The binder covered a face of the target built mostly from β-strands, where aromatic side chains lay among charged ones, and it reached onto an adjoining loop and both ends of the chain. The target was a bacterial DUF4279 domain-containing protein, and the binder was a helical minibinder of 91 residues. All structures here were predicted, and each outcome reflects a computed assessment of the interface rather than a measurement.

Target sequence: MLNNSIEVTFYMESNDYINMREIDKILNIKNAEFYSKGDLFTSPNKKVQFIIEHSYYSFGIDKEENLNEKINKIMQKIEDIKKNLNYIFKKYKLNKELIIYSWANDEATREYKISLKQIQLLSELGIELKIIHYNI

Starting binder sequence: MTMKDKIRESFRELGEKAGIEPDSDLYRIIDRALNQAQKEGIITSNPAWSMRRFLTRSRLLAHALEANGLADFAWTLIEEFVERYAGEEEN

The two are predicted to dock like this:
């Protein structure tokens, strides 16, 4: 049975080729997942390969149990790298999203809190906020 | 059959091979993930693109598969799915 869970992910992408290795060198984020359009994807079990059709870069917060702590941590991370993100966003045309995934198997009230300061940061960087909630 | 139905069937088959009960919450959760993927435009008439994107982009799917020990096996669905349905997309 899938437990209640929350993920927070920053995601940026383009339909065009972008050398995401260069972006990773700039951002230097441990455990980021990224591919450039045209890269060969090899599945974790090594049995499946295909060509990636979009350039994308993503990272998330995976070790906090509290939704607001995850939001605060990823927002602090974005603020810490704000200068590098501004440079990247001027150089490359990217769709940019902060995505909050939430799934729960009960009817309890869920609260998502995003402070005014955090909203201002997203707005300054042109990052869209997306919230996806599943009742499982 | 819609592309969503085809993908749902493939995961049903995967679960059956893995011994997952027919009434498992896994299948309901996968269906919710699939509905969201369709809303996001991940699911299209292209079988290869739809399955690849679903497996790589759906966070709910990834968690459900990991919780049931299916994460590595689900990748094998791509080749089987494409082989089964690729010719139909061109009609």

## Mutant 1: position 28

The first mutant had threonine in place of Arg28, a residue in the binder's second helix that hydrogen-bonded to the backbone of target Ile136. It ranked lower than the starting design. The mutant could not be placed reliably on the target, so its contacts offered no explanation.

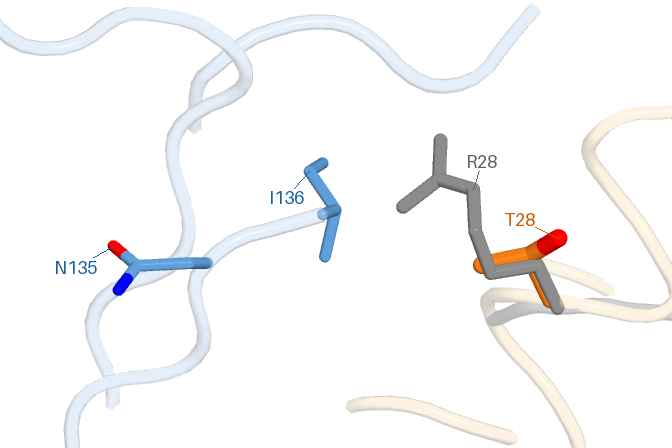
Threonine (orange) in place of Arg28 (gray), with the mutant laid onto the earlier design's pose beside target Asn135 and Ile136 (blue). These views use one predicted model apiece and draw its polar contacts as dashes; the description keeps to bonds found in a majority of the models.

## Mutant 2: position 52

Phenylalanine went in place of Arg52, which lay in the binder's third helix against target Phe50. Predicted binding was much stronger. The ring packed against target Phe41, Phe50 and Ile52, a hydrophobic cluster that probably suited it better than a charged side chain. The binder also shifted: its Asn46, Ala48 and Trp49 gained contacts with target Glu53, Phe50 and Ile52, respectively, while its fifth helix lost contacts with target Ser43, Asn45 and Val48. This became the best design so far.

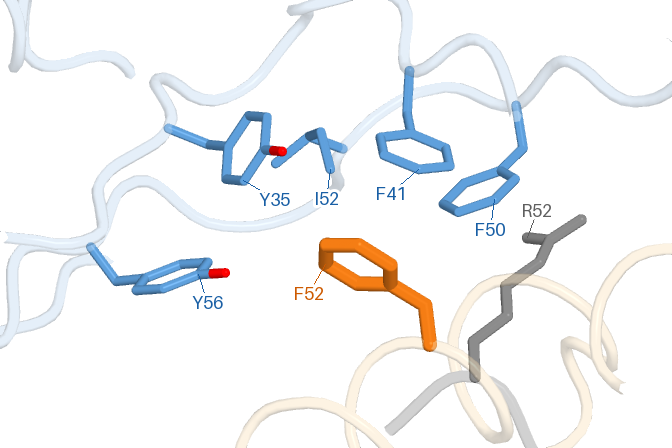
Phenylalanine in place of Arg52, with target Tyr35, Phe41, Phe50, Ile52 and Tyr56.

## Mutant 3: position 59

In the binder's fourth helix, isoleucine was put in place of Arg59, which touched target Tyr101 and Trp103 and formed a salt bridge with target Glu7. The ranking hardly moved, and arginine stayed. Isoleucine still touched Glu7 and Tyr101 but gave up Trp103 and the salt bridge, suggesting that a positive charge was dispensable here.

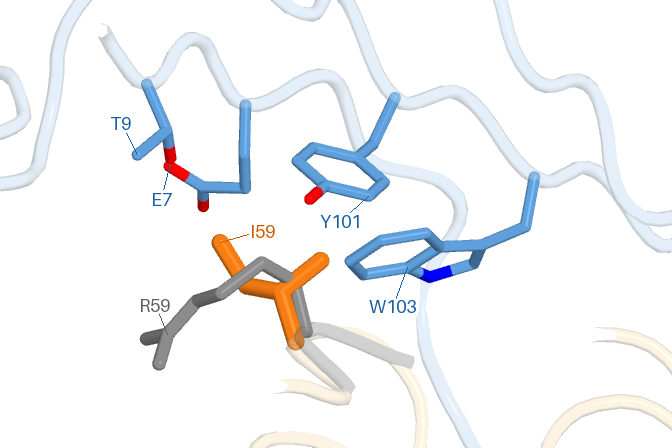
Isoleucine in place of Arg59, with target Glu7, Thr9, Tyr101 and Trp103.

## Mutant 4: position 36

This mutant carried methionine in place of Gln36, a second-helix residue resting on target Ile132 and Tyr134. The modelled interface deteriorated sharply. Methionine touched the same residues, while binder Arg53 gained a hydrogen bond to target His54 and binder Ile78 left target Phe50. Glutamine's polar amide may have suited the site, but the contacts did not explain so large a drop.

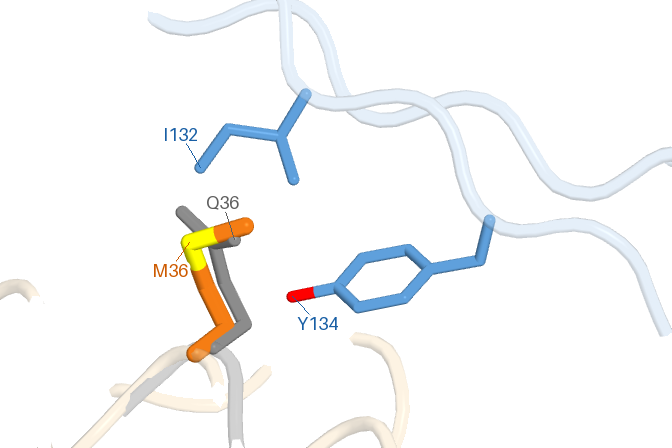
Methionine in place of Gln36, with target Ile132 and Tyr134.

## Mutant 5: position 52

Histidine was tried in place of Phe52, whose ring lay against target Phe41, Phe50 and Ile52. The mutant was expected to be a weaker binder than the best design so far. Histidine reached both phenylalanines but not the isoleucine, and its smaller, more polar ring probably covered the cluster less well.

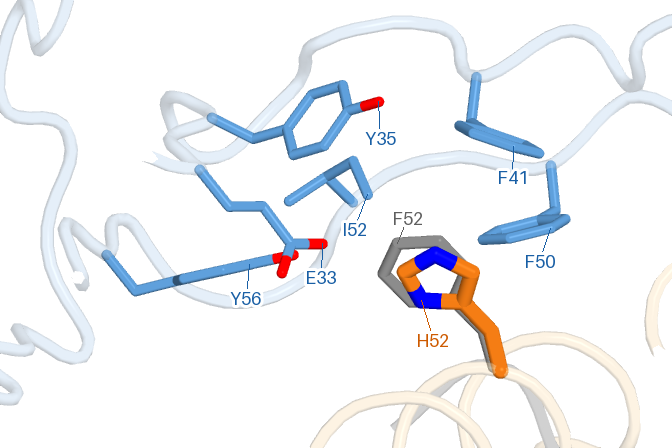
Histidine in place of Phe52, with target residues including Phe41, Phe50 and Ile52.

## Mutant 6: position 57

Tryptophan stood in place of Arg57, which extended from the binder's third helix to lie on target Tyr11 and form a salt bridge with target Glu13. Predicted binding was far weaker. Tryptophan only grazed target Trp103, and the binder shifted, also losing the salt bridge from its Arg53 to Glu13. Both the missing charge and the bulky ring may have contributed.

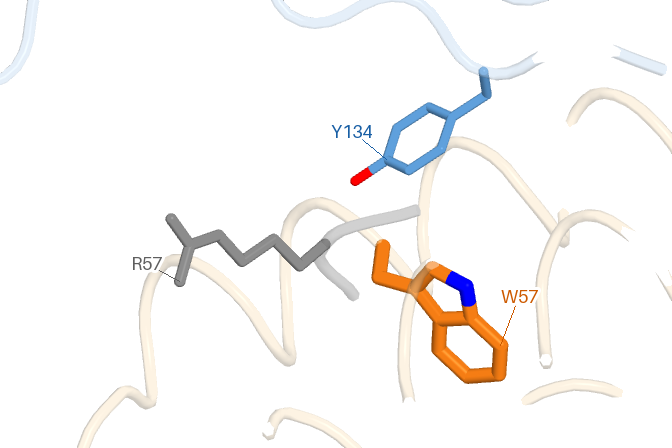
Tryptophan in place of Arg57, with the old binder laid onto the new pose and target Tyr134 drawn.

## Mutant 7: position 52

Leucine in place of Phe52 put an aliphatic side chain where a ring had met target Phe41, Phe50 and Ile52. This mutant ranked far lower. Leucine missed target Ile52, and the salt bridges from binder Glu40 and Glu66 to target Lys130 and Lys63 disappeared. Hydrophobicity alone seemed insufficient, perhaps because the target's aromatic rings needed a broad, flat partner.

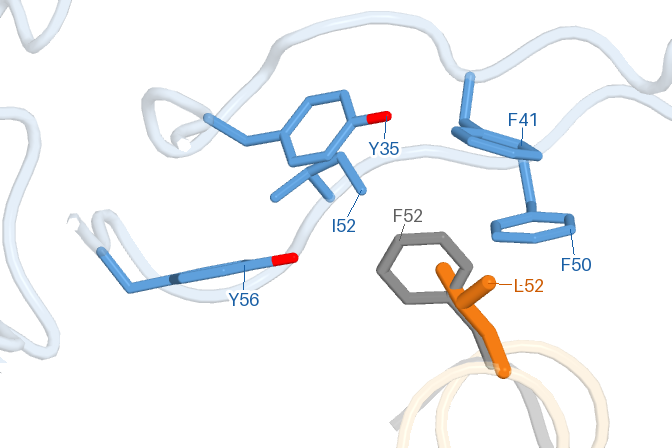
Leucine in place of Phe52, with target Tyr35, Phe41, Phe50, Ile52 and Tyr56.

## Mutant 8: position 53

Glutamate was put in place of Arg53, a third-helix residue that formed a salt bridge with target Glu13. The substitution was expected to reduce affinity greatly. Glutamate hydrogen-bonded to target His54, but the salt bridge was gone. Reversing the charge probably turned an attraction to Glu13 into a repulsion.

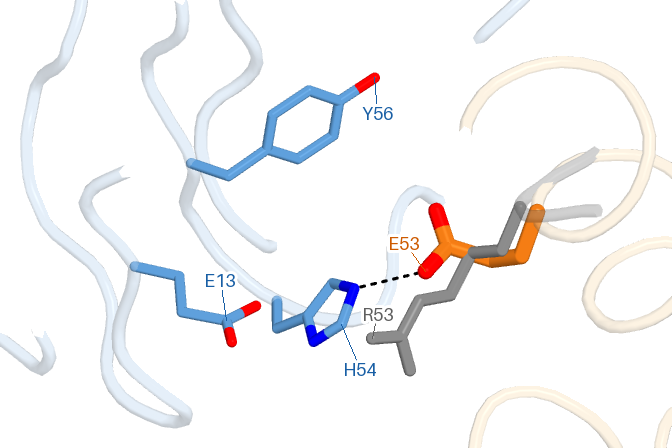
Glutamate in place of Arg53, with target Glu13, His54 and Tyr56.

## Mutant 9: position 53

The next mutant had histidine in place of Arg53, again replacing a partner of target Glu13. The modelled interface deteriorated markedly. Histidine lay against target Tyr56 and hydrogen-bonded to it, but did not pair with Glu13, and salt bridges to target Lys130 and Glu7 were lost elsewhere. Being shorter and mostly uncharged at neutral pH, it was probably a poor stand-in for arginine.

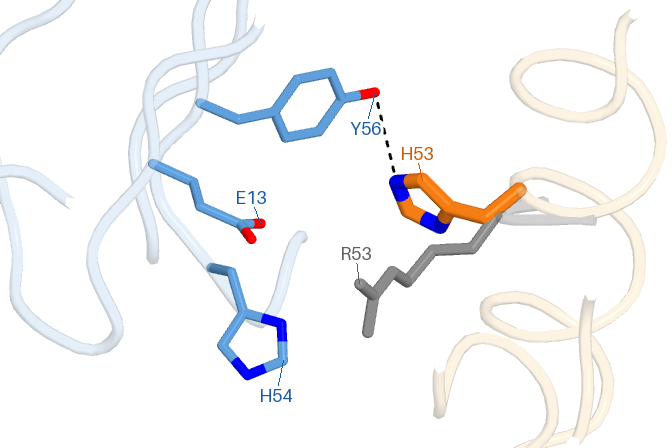
Histidine in place of Arg53, with target Glu13, His54 and Tyr56.

## Mutant 10: position 57

Leucine went in place of Arg57, the binder residue that engaged both target Tyr11 and Glu13. The mutant ranked far lower than the best design so far. Its position on the target was too uncertain for contacts to be read. Since leucine, like tryptophan, could not form a salt bridge, the loss of charge was a plausible common cause.

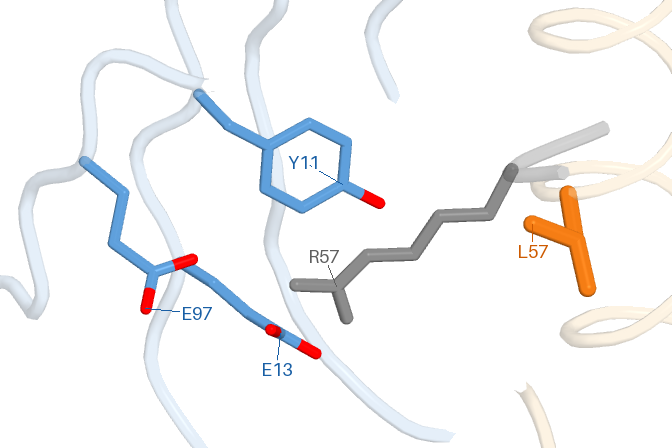
Leucine in place of Arg57, with the mutant laid onto the earlier design's pose beside target Tyr11, Glu13 and Glu97.

## Mutant 11: position 28

Serine was tried in place of Arg28, which in the best design so far only brushed target Asn135 and Ile136. Predicted binding was essentially unchanged, and the substitution was not kept. Serine made no lasting contact with the target, while binder Arg32 settled against Ile136. Arg28 appeared to contribute little at this stage. Threonine had been tested when Arg28 still made a hydrogen bond, which might account for the different outcomes.

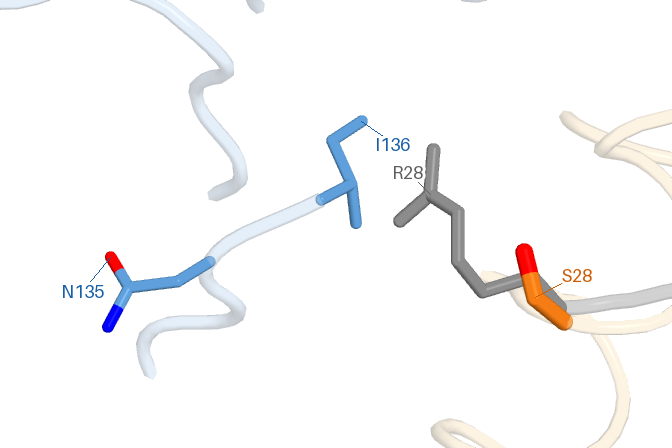
Serine in place of Arg28, with target Asn135 and Ile136.

## Mutant 12: position 53

Asparagine in place of Arg53 set a neutral amide where a positive charge had paired with target Glu13. The result was expected to be a much weaker binder. Asparagine found no consistent partner on the target, which suggested that polarity could not replace arginine's reach and charge.

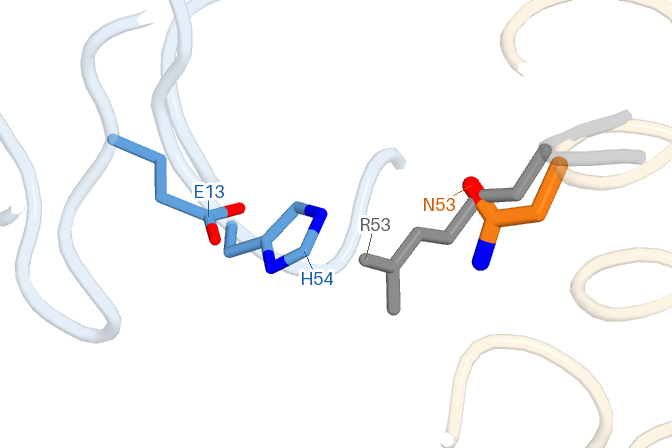
Asparagine in place of Arg53, with target Glu13 and His54.

## Mutant 13: position 53

With alanine in place of Arg53, the side chain that had reached target Glu13 became a methyl group. Predicted binding was much weaker. Alanine made no persistent target contact, and binder Glu79 lost its hydrogen bond to target Ser43. Because alanine added neither bulk nor an opposing charge, the loss of arginine's salt bridge was the simplest explanation for this and the earlier results here.

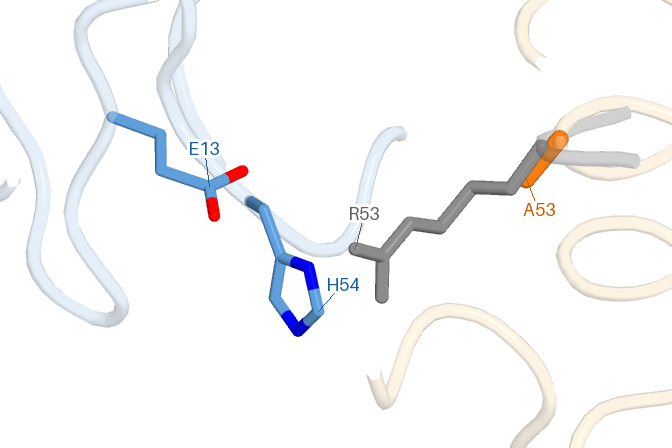
Alanine in place of Arg53, with target Glu13 and His54.

## Mutant 14: position 32

In the binder's second helix, leucine was put in place of Arg32, which hydrogen-bonded to the backbone of target Asn135. The modelled interface improved. Leucine traded that bond for packing against Ile136, the target's last residue. A nonpolar contact may have been worth more than a hydrogen bond for which water could compete. The mutant, carrying Leu32 and Phe52, became the best design so far.

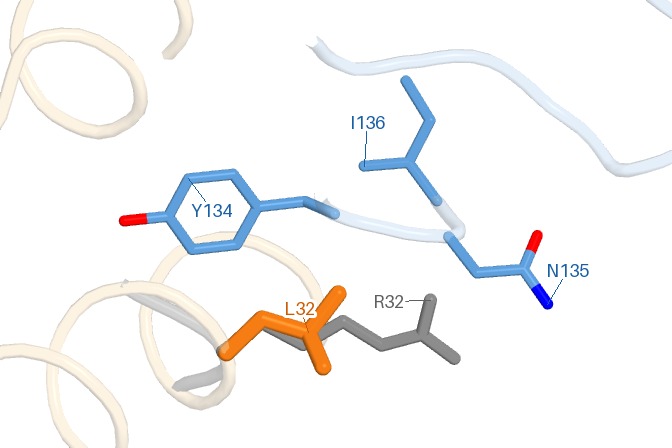
Leucine in place of Arg32, with target Tyr134, Asn135 and Ile136.

## Mutant 15: position 52

This mutant had isoleucine in place of Phe52, which still spanned target Phe41, Phe50 and Ile52. It ranked far lower. The new side chain touched only Phe50, and although binder Trp49 also gained a contact there, this apparently did not compensate. As with leucine, a branched side chain seemed unable to cover the surface that the ring had covered.

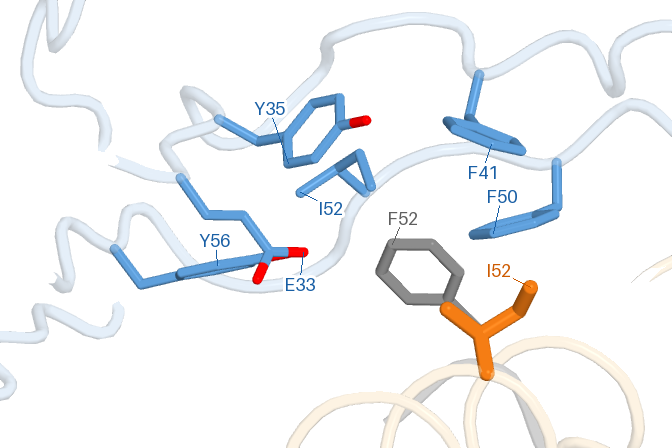
Isoleucine in place of Phe52, with target residues including Phe41, Phe50 and Ile52.

## Mutant 16: position 59

Proline went in place of Arg59, which now lay against target Glu7, Tyr101 and Trp103 without its earlier salt bridge. The substitution was expected to enhance affinity. Proline touched the same residues, and the backbone of binder Arg57 lost a hydrogen bond to Tyr101, so the contacts did not explain the gain. Proline is often accommodated near the start of a helix, and here it may have steadied the beginning of the fourth. Pro59 joined Leu32 and Phe52 in the best design so far.

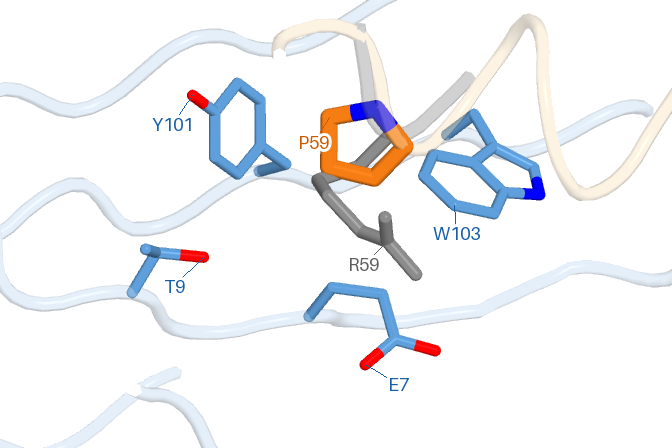
Proline in place of Arg59, with target Glu7, Thr9, Tyr101 and Trp103.

## Mutant 17: position 63

Leucine was tried in place of His63, a fourth-helix residue that touched target Trp103 and hydrogen-bonded to target Glu7. Predicted binding was weaker. Leucine kept Trp103 and reached target Leu2, but lost Glu7 altogether. This partly polar site probably favored a side chain able both to pack and to donate a hydrogen bond.

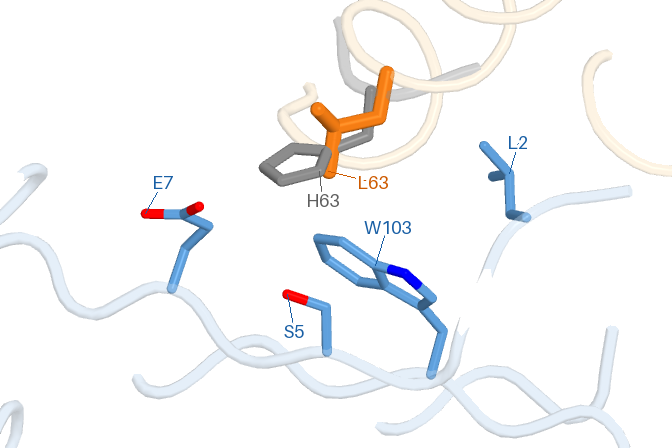
Leucine in place of His63, with target Leu2, Ser5, Glu7 and Trp103.

## Mutant 18: position 32

Methionine was put in place of Leu32, which rested on target Ile136. The mutant ranked about level with the best design so far, and leucine stayed. Methionine spread across target Tyr134, Asn135 and Ile136. Covering Ile136 may have been enough, or the cost of ordering a more flexible side chain may have offset the wider contact.

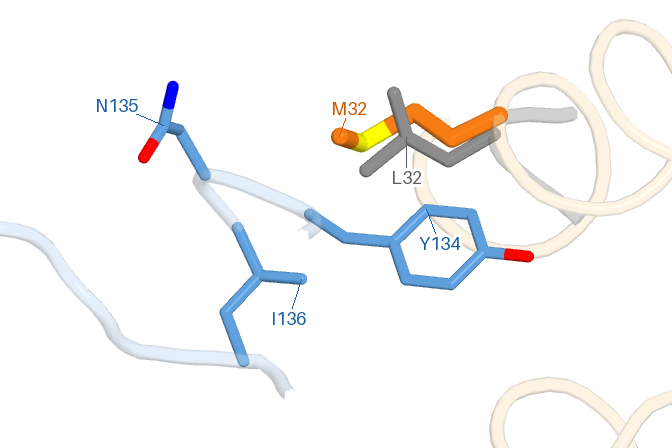
Methionine in place of Leu32, with target Tyr134, Asn135 and Ile136.

## The best design overall

Mutant 16 was the best design, with leucine in place of Arg32, phenylalanine in place of Arg52 and proline in place of Arg59. It ranked far higher than the starting design, and its interface was predicted with confidence.

Final binder sequence: MTMKDKIRESFRELGEKAGIEPDSDLYRIIDLALNQAQKEGIITSNPAWSMFRFLTRSPLLAHALEANGLADFAWTLIEEFVERYAGEEEN

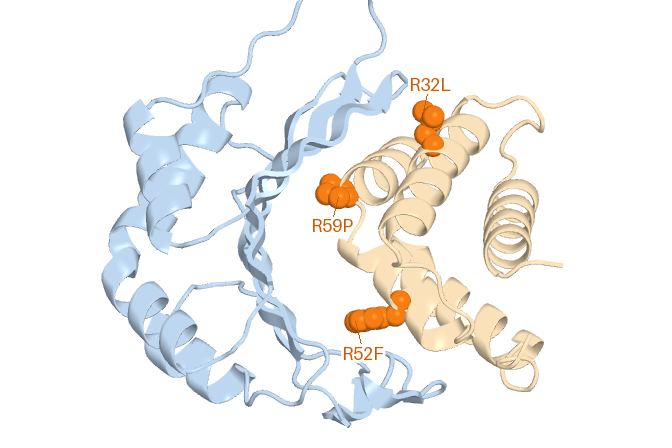
The whole final complex, with the target in pale blue, the binder in pale orange and the side chains that differ from the start as orange spheres.

## What the target wants from a binder

The predictions favored a third helix that combined aromatic packing with positive charge. At binder position 52, phenylalanine best covered target Phe41, Phe50 and Ile52, while histidine ranked lower, and arginine, leucine and isoleucine far lower. Binder positions 53 and 57 favored arginines paired with target Glu13, and every replacement tried at either carried a large predicted cost.

In the second helix, the predictions favored leucine or methionine at position 32 against target Ile136, and glutamine over methionine at position 36 against target Ile132 and Tyr134. Binder position 28 gave mixed results and lay at the margin of the later interface. In the fourth helix, proline was preferred at position 59 and a hydrogen-bonding histidine at position 63, both facing target Glu7 and Trp103. The final model also had salt bridges from binder Glu40 and Glu66, and fifth-helix contacts along the target loop from Ser43 to Val48, although no substitution tested these directly.

The changes to avoid, by these predictions, were removing the positive charges near target Glu13, giving up the phenyl ring at binder position 52, and making binder positions 36 or 63 nonpolar.